How does a small helical protein grip a surface that is part grease and part charge? The site here, on a GbsR/MarR family transcriptional regulator from Micromonosporaceae, combines helices bearing small nonpolar side chains with several arginines spread over helix, strand and loop. A binder has to cover the first while accommodating the second.

The target sequence is MPVQPGPPEGQRDEEALRAYVERMARVLSDWGFPRMAARILMLMMVQEEQELTAAQIAAGLGVSPAAVSTSVRYLQQLGMLIREPVPGSRRDVYRLPDDPWYSVSMTKGGLFTTLSKMSREGLGAAGGETTAAGARIKEIADFYEYLHDEVTGLLERWLEVRNDARATAR

The starting binder, 69 residues long, is MSEIYEILKRYFPDQEEEDLEDIAEFFLENKDAGEYVDQDIMIVVDMYDDNISDEELQELKDEIKEALQ

Co-folded model of the target and the binder:
Amino acid sequence: MPVQPGPPEGQRDEEALRAYVERMARVLSDWGFPRMAARILMLMMVQEEQELTAAQIAAGLGVSPAAVSTSVRYLQQLGMLIREPVPGSRRDVYRLPDDPWYSVSMTKGGLFTTLSKMSREGLGAAGGETTAAGARIKEIADFYEYLHDEVTGLLERWLEVRNDARATAR
Amino acid sequence: MSEIYEILKRYFPDQEEEDLEDIAEFFLENKDAGEYVDQDIMIVVDMYDDNISDEELQELKDEIKEALQ
């Protein structure tokens, strides 16, 4: 199958973007990310406006106020969405942060730190690291700590790549 | 029907009962939301009645927050 040509440069294919939003949201949800939050996130990714109101999000996805509230709160708590007031308006708008919000899946809720800490709490109950069980527990706790350090370093290096790319594009 | 539902029905009488029940249940399940309670109320207002007066909006906020205590 030959690669289909995209729309002329600068022209948007809104039907294709709508389908893209749902396809990407499904992929994210298959990996455990809440589906509605993923839909909002992908909607924000493809829209040309930097900001949307809750009504615009709901209209874009055909969903209720409760669904929007639940999902924007989830995204806000993860640092993946920012709520901002609009001068002269009672309505807030929502936008993607400038930070690398897309990396949150690797650092969500301090996952590796939490896993290391909770694993290590069982070490004493297992009789310490000199028992067979304790040695296994320590090894896993050390692995999660190592993984946390490595992911942190990787993300720091990525920020340098991104910032260099942004400076060049200016 | 919850007290939250009855408040919502007074302010948004044209909305479907099932939708208002879902929203009321959401508020009750999230009553410890702190700063997000105001955000949740404004999302509902933004979607259902952008013409609500400032006085009515403050009354709605006060009623919801009191009912959640």

All structures and binding effects here are computed, and none has been measured. Each step makes substitutions in the parent, the best design so far, and is judged against it. The binder meets the target mostly through its third helix, with help from the second, the fourth and a loop.

## Step 1: Phe26, Gln39 and Asp50

Binder Phe26 rests on target Ala66 and Ser69, Gln39 hydrogen-bonds to target Gln76 and Arg83, and Asp50 pairs with target Arg91. Do Phe26Ala, Gln39Thr and Asp50Met leave predicted binding better or worse?

Far worse, and the variant cannot be placed reliably on the target. An aromatic ring, an amide and a charge disappear together, so no single loss can be blamed.

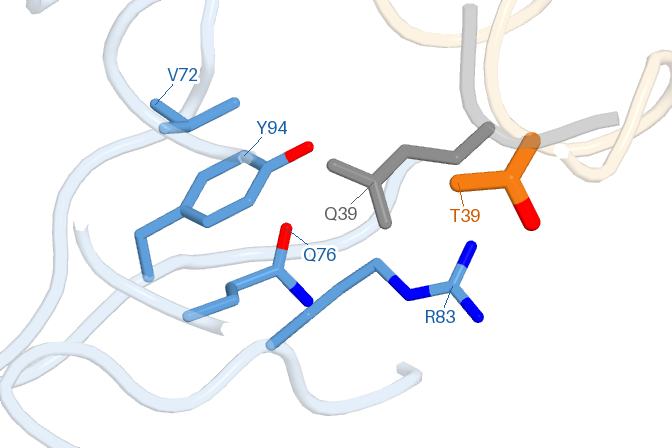
Gln39Thr on the parent's pose near target Gln76 and Arg83, with the old side chain gray, the new one orange and target residues blue. These views use one predicted model apiece and draw its polar contacts as dashes; a bond that most other predictions lack is treated as absent in the text.

## Step 2: Tyr36

Binder Tyr36, in the third helix, lies against target Arg73. Is the Tyr36Arg variant predicted to retain less affinity?

Yes, and its position becomes uncertain. Putting a positive charge beside an arginine plausibly trades packing for repulsion.

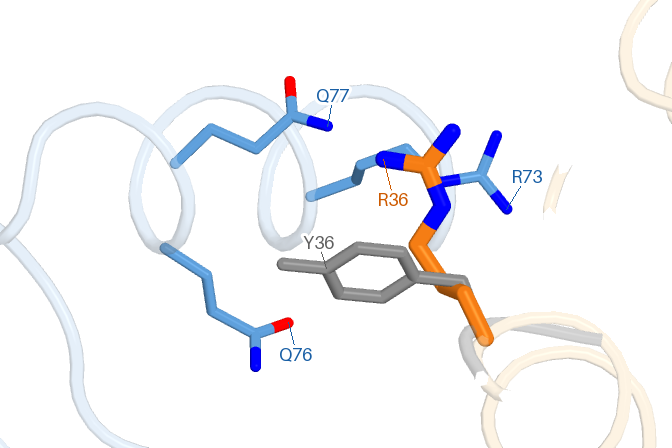
Tyr36Arg on the parent's pose, with target Arg73, Gln76 and Gln77.

## Step 3: Asp40, Tyr48 and Ile52

Binder Asp40 forms a salt bridge with target Arg73, Tyr48 touches target Pro65, and the backbone of loop residue Ile52 hydrogen-bonds to target Arg90. Which way does predicted binding move with Asp40Ser, Tyr48Lys and Ile52Met?

Sharply downward, with no dependable pose. Removing an acid and adding a base may suit these arginines poorly, though the three effects cannot be separated.

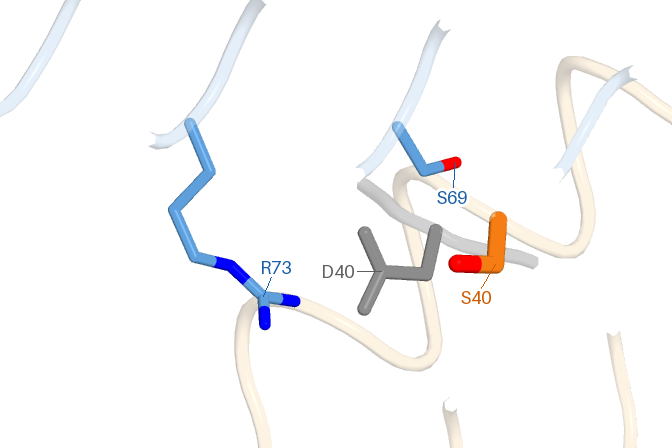
Asp40Ser on the parent's pose, with target Ser69 and Arg73.

## Step 4: Gln39, Tyr48 and Ser53

Binder Gln39 reaches target Gln76 and Arg83, Tyr48 meets target Pro65, and Ser53, in the loop, grazes target Arg90. Do Gln39Tyr, Tyr48Leu and Ser53Tyr improve predicted binding?

No, they make it worse. No clear arrangement emerges, so contacts cannot tell us which substitution is responsible.

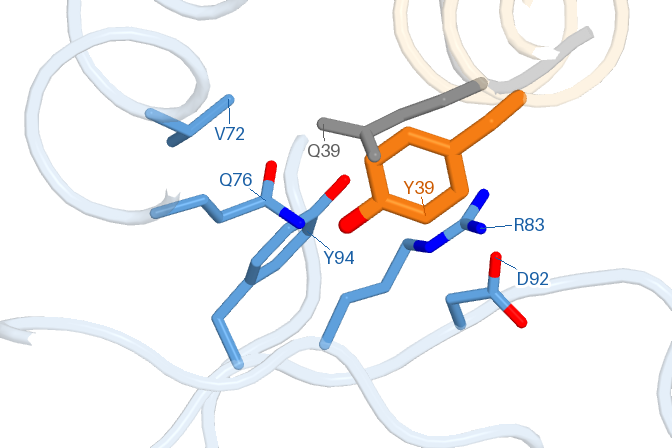
Gln39Tyr on the parent's pose, with target Val72, Gln76, Arg83 and Tyr94.

## Step 5: Asp46

Binder Asp46 hydrogen-bonds to the backbone of target Ala54 and Ala55 and forms a salt bridge with target Arg91. What does Asp46Ser do to predicted affinity?

It reduces it, leaving the binding geometry in doubt. Serine is shorter and uncharged, and probably cannot serve both the backbone and the arginine.

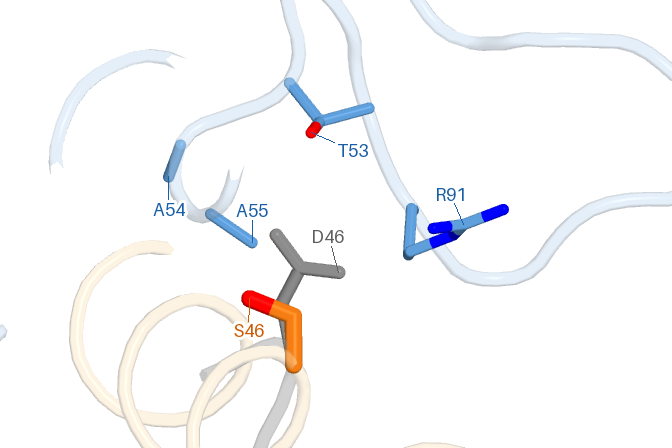
Asp46Ser with target Ala54, Ala55 and Arg91.

## Step 6: Gln39

Besides its hydrogen bonds to target Gln76 and Arg83, binder Gln39 packs along that arginine. Does Gln39Asn leave modelled binding better or worse?

Worse, with no trustworthy placement. Asparagine keeps the amide but is one carbon shorter, so it may bring a polar group to the interface without reaching its partners.

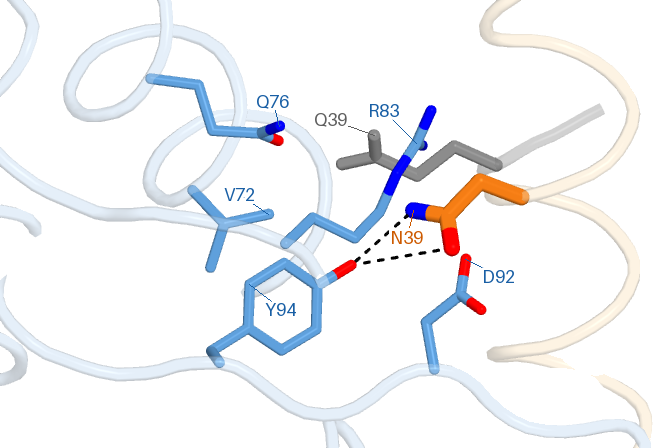
Gln39Asn with target Gln76, Arg83 and Tyr94.

## Step 7: Gln39, Asp46 and Met47

Binder Gln39 and Asp46 engage target Arg83 and Arg91 respectively, while Met47 covers target Ala55, Ala58, Ser64 and Pro65. Is a variant with Gln39Glu, Asp46Gln and Met47Gln expected to retain less affinity?

Yes, and its pose is unresolved. An amide over a largely nonpolar patch could be costly, but so could either accompanying change.

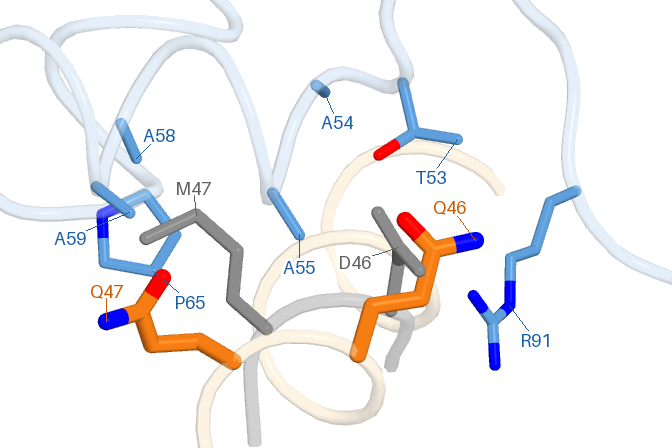
Met47Gln and Asp46Gln with target Ala54, Ala55, Ala58, Pro65 and Arg91.

## Step 8: Tyr36, Gln39 and Ile43

Binder Tyr36 leans on target Arg73, Gln39 bonds to target Gln76 and Arg83, and Ile43 sits among target Ala54, Pro65, Val68 and Ser69. In which direction do Tyr36Asn, Gln39Ile and Ile43His shift predicted binding?

Neither way, and the parent stays. Binder Asn36 and Ile39 still touch their arginines, though position 39 loses its hydrogen bonds. His43 packs less widely but hydrogen-bonds to target Ser69 and Tyr94, so gains and losses may cancel.

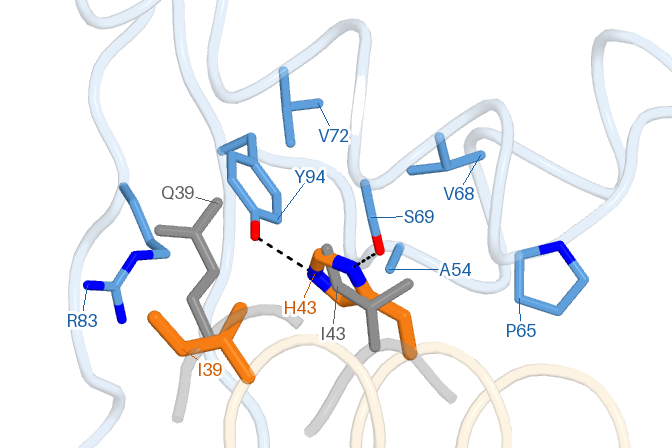
Ile43His and Gln39Ile with target Ala54, Ser69, Arg83 and Tyr94.

## Step 9: Met47

Binder Met47 stretches from the third helix across target Ala55, Ala58, Ser64 and Pro65. Does Met47Ile improve predicted binding?

Yes, greatly, and this variant becomes the parent. Ile47 keeps target Ala58 and Pro65 while exchanging the other two for Ala54 and Val68, and binder Asp46 now packs against target Ala54 too. A compact, branched hydrocarbon probably fits this patch more snugly than flexible methionine, with less motion to give up on binding.

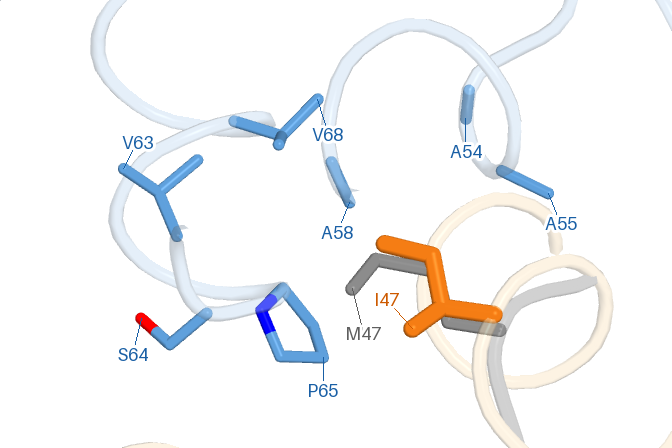
Met47Ile with target Ala54, Ala58, Pro65 and Val68.

## Step 10: Asn51

Binder Asn51, in the loop after the third helix, only brushes target Arg90. What does Asn51Ser do to computed affinity?

It leaves it about the same, and the substitution is not kept. Serine makes equally slight contact, suggesting that this side chain contributes little.

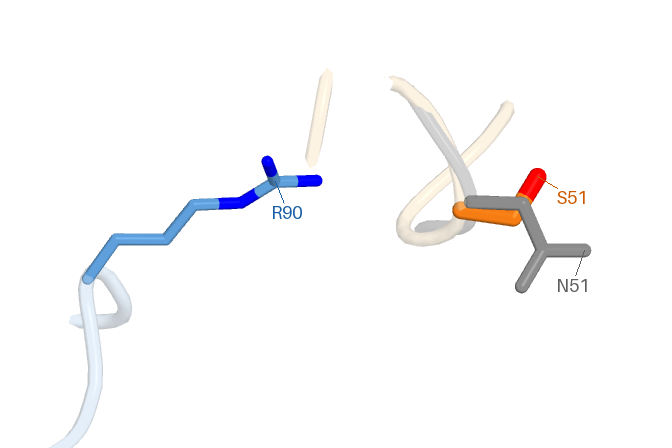
Asn51Ser with target Arg90.

## Step 11: Ile47

Binder Ile47 nestles against target Ala54, Ala58, Pro65 and Val68. Does Ile47Thr leave predicted binding better or worse?

Much worse. Thr47 holds on to target Pro65 alone, and binder Ile23 and Asp46 also lose packing, although Tyr36 picks up target Gln77. Threonine is branched like isoleucine but smaller and polar, so branching apparently needs enough hydrocarbon behind it.

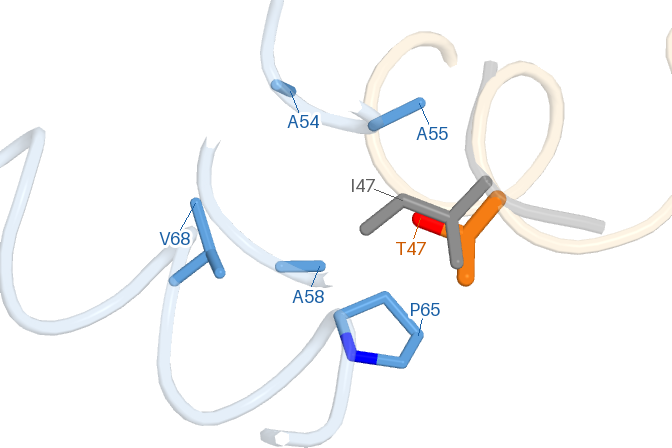
Ile47Thr with target Ala54, Ala58, Pro65 and Val68.

## Step 12: Met42

Binder Met42, in the third helix, lies along target Arg90. Is the Met42Asp variant predicted to retain less affinity?

No, it retains about the same, and the parent is unchanged. Asp42 gives up that packing for a salt bridge with target Arg83. The new ion pair may only just repay the lost contact and the cost of shedding water.

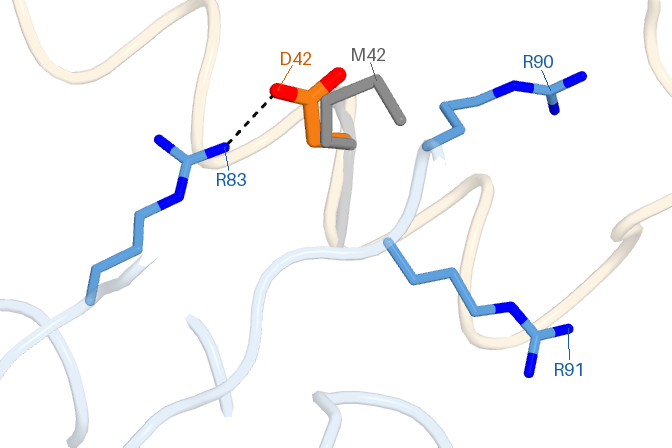
Met42Asp with target Arg83, Arg90 and Arg91.

## Step 13: Tyr36

The ring of binder Tyr36 still rests on target Arg73. Which way does Tyr36Gln move modelled binding?

Downward. Gln36 keeps the contact, but binder Phe26 slips off target Ala66 and Ile43 off target Pro65. The ring may help seat the binder, although asparagine was tolerated here alongside two other substitutions, so it is not indispensable.

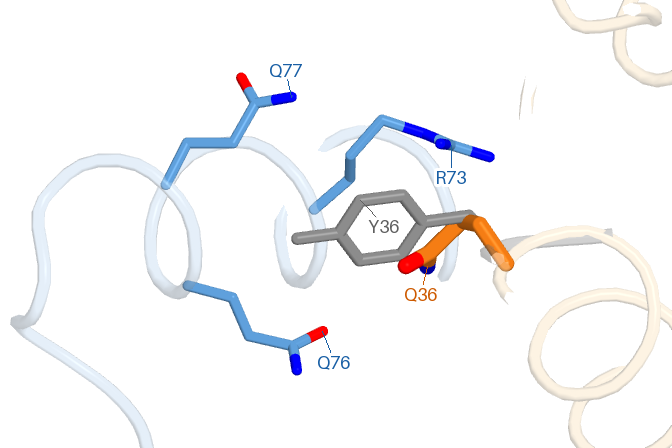
Tyr36Gln with target Arg73, Gln76 and Gln77.

## Step 14: Asp40

Binder Asp40 offers its carboxylate to target Arg73. Does Asp40Trp improve predicted binding?

No, it makes it far worse, and no convincing pose remains. Tryptophan removes the charge and adds considerable bulk. Since the serine-containing variant of step 3 also fared badly, the lost salt bridge is a plausible common cause.

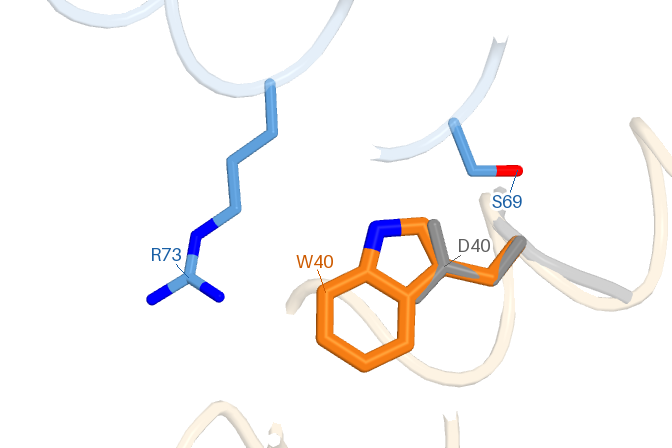
Asp40Trp with target Ser69 and Arg73.

## Step 15: Asp40, Ile43 and Ile52

Binder Asp40 pairs with target Arg73, Ile43 contacts target Ala54, Pro65, Val68 and Ser69, and the Ile52 backbone bonds to target Arg90. What do Asp40Tyr, Ile43Val and Ile52Arg do to expected affinity?

They reduce it severely, and the complex cannot be modelled with confidence. This fits a need for the acid at position 40, but lost packing or the added positive charge could also contribute.

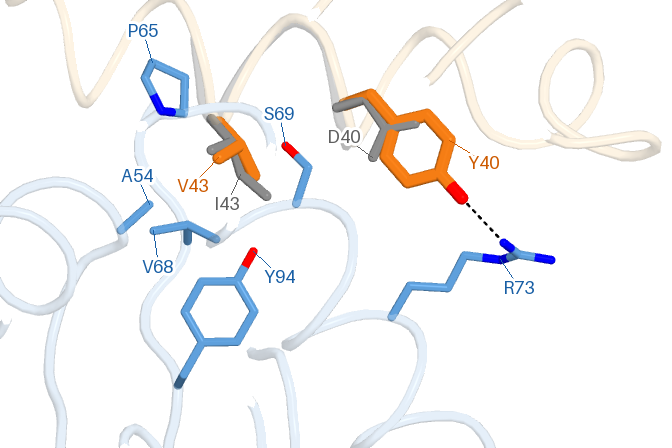
Ile43Val and Asp40Tyr with target Ala54, Val68, Ser69 and Arg73.

## Step 16: Ile23, Ile43 and Tyr48

Binder Ile23, from the second helix, joins Ile43 and Tyr48 around target Pro65. Do Ile23Met, Ile43Val and Tyr48Lys leave predicted binding better or worse?

Worse. All three still touch the proline. Met23 adds target Ala66 and binder Phe26 gains target Arg73, while Val43 loses target Ser69. A looser fit at position 43 or the new lysine might be responsible, but the contacts do not settle it.

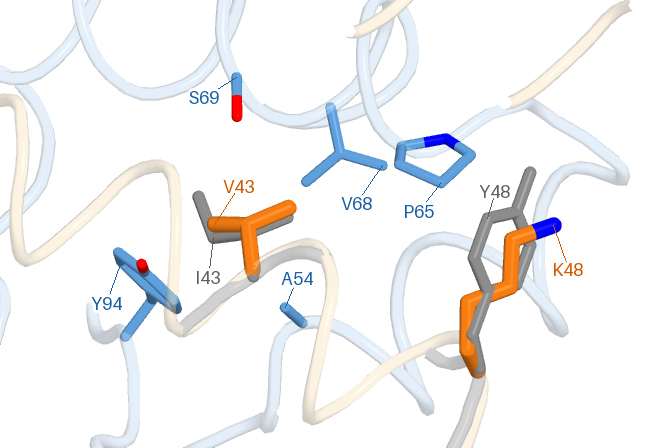
Ile43Val and Tyr48Lys with target Ala54, Pro65, Val68 and Ser69.

## Step 17: Met42, Val45 and Ile52

Binder Met42 packs against target Arg90, the Ile52 backbone bonds to the same arginine, and Val45 has no lasting target contact. Is a variant with Met42Asp, Val45Ile and Ile52Asp predicted to retain less affinity?

No, it holds more, and all three pass into the new parent. Asp42 pairs with target Arg83, Ile45 skims target Arg90, and Asp52 makes no steady contact. Elsewhere, binder Tyr36 gains target Gln77, Ile43 leaves target Pro65, and Asp46 loses its bond to the target Ala54 backbone.

Met42Asp was neutral alone, so the gain seems to need one or both of its companions. Extra negative charge near the arginines may help, but the contacts offer no clear explanation.

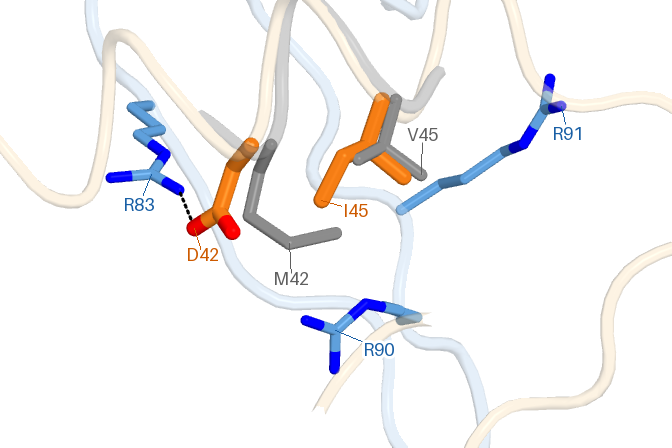
Met42Asp and Val45Ile with target Arg83, Arg90 and Arg91.

## Step 18: Ile43

Binder Ile43 now sits among target Ala54, Val68, Ser69 and Tyr94. In which direction does Ile43Ser take predicted binding?

Steeply downward, without a reliable pose. Serine probably leaves a gap in the middle of the interface. Histidine was tolerated here in combination, which suggests that filling the space matters more than being strictly nonpolar.

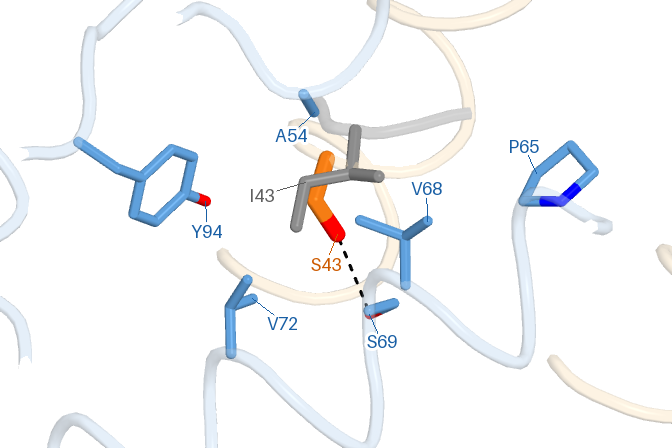
Ile43Ser with target Ala54, Val68, Ser69 and Tyr94.

## Step 19: Asp40, Ile43 and Asp46

Binder Asp40 bonds to target Ser69 and Arg73, Ile43 occupies the space by target Val68, and Asp46 lies against target Arg91 with a backbone hydrogen bond. Do Asp40Ala, Ile43Lys and Asp46Ser improve predicted binding?

No, they make it far worse, and placement is again uncertain. Two acids vanish while a positive charge enters a mostly nonpolar spot, and any of these could hurt.

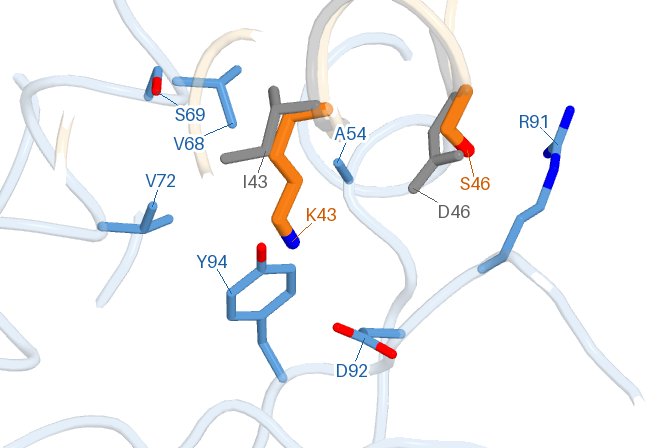
Ile43Lys and Asp46Ser on the parent's pose, with target Ala54, Val68, Arg91 and Tyr94.

## What this target wants

The best design comes from step 17 and carries Met42Asp, Val45Ile, Met47Ile and Ile52Asp. It has a confidently modelled interface and is predicted to bind far better than the starting binder.

Its sequence is MSEIYEILKRYFPDQEEEDLEDIAEFFLENKDAGEYVDQDIDIVIDIYDDNDSDEELQELKDEIKEALQ

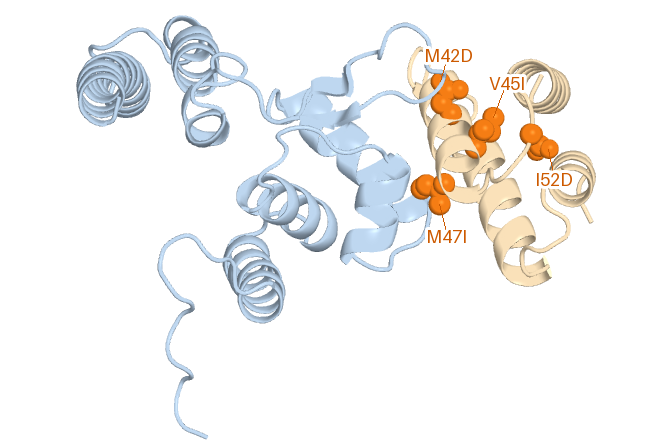
The final complex, with the target pale blue, the binder pale orange and side chains that differ from the start as orange spheres.

The predictions favor a third helix with a well-filled nonpolar center. Isoleucine at binder position 47, against target Ala54, Ala58, Pro65 and Val68, gives the clearest gain, and isoleucine at 43 fills the neighboring space. Binder Ile23, Phe26 and Tyr48 extend the packing over target Pro65 and Ala66, though none was tested alone.

Around that center, the predictions favor partners for the arginines: binder Asp40 and Tyr36 at target Arg73, Gln39 near target Gln76 and Arg83, and Asp46 by target Arg91. Binder Asp42 with Ile45 and Asp52 is favored as a set, while position 51 accepts asparagine or serine. The changes to avoid are small polar side chains at binder positions 43 and 47, loss of the acid at 40 or 46, a shortened amide at 39, and a positive charge facing target Arg73.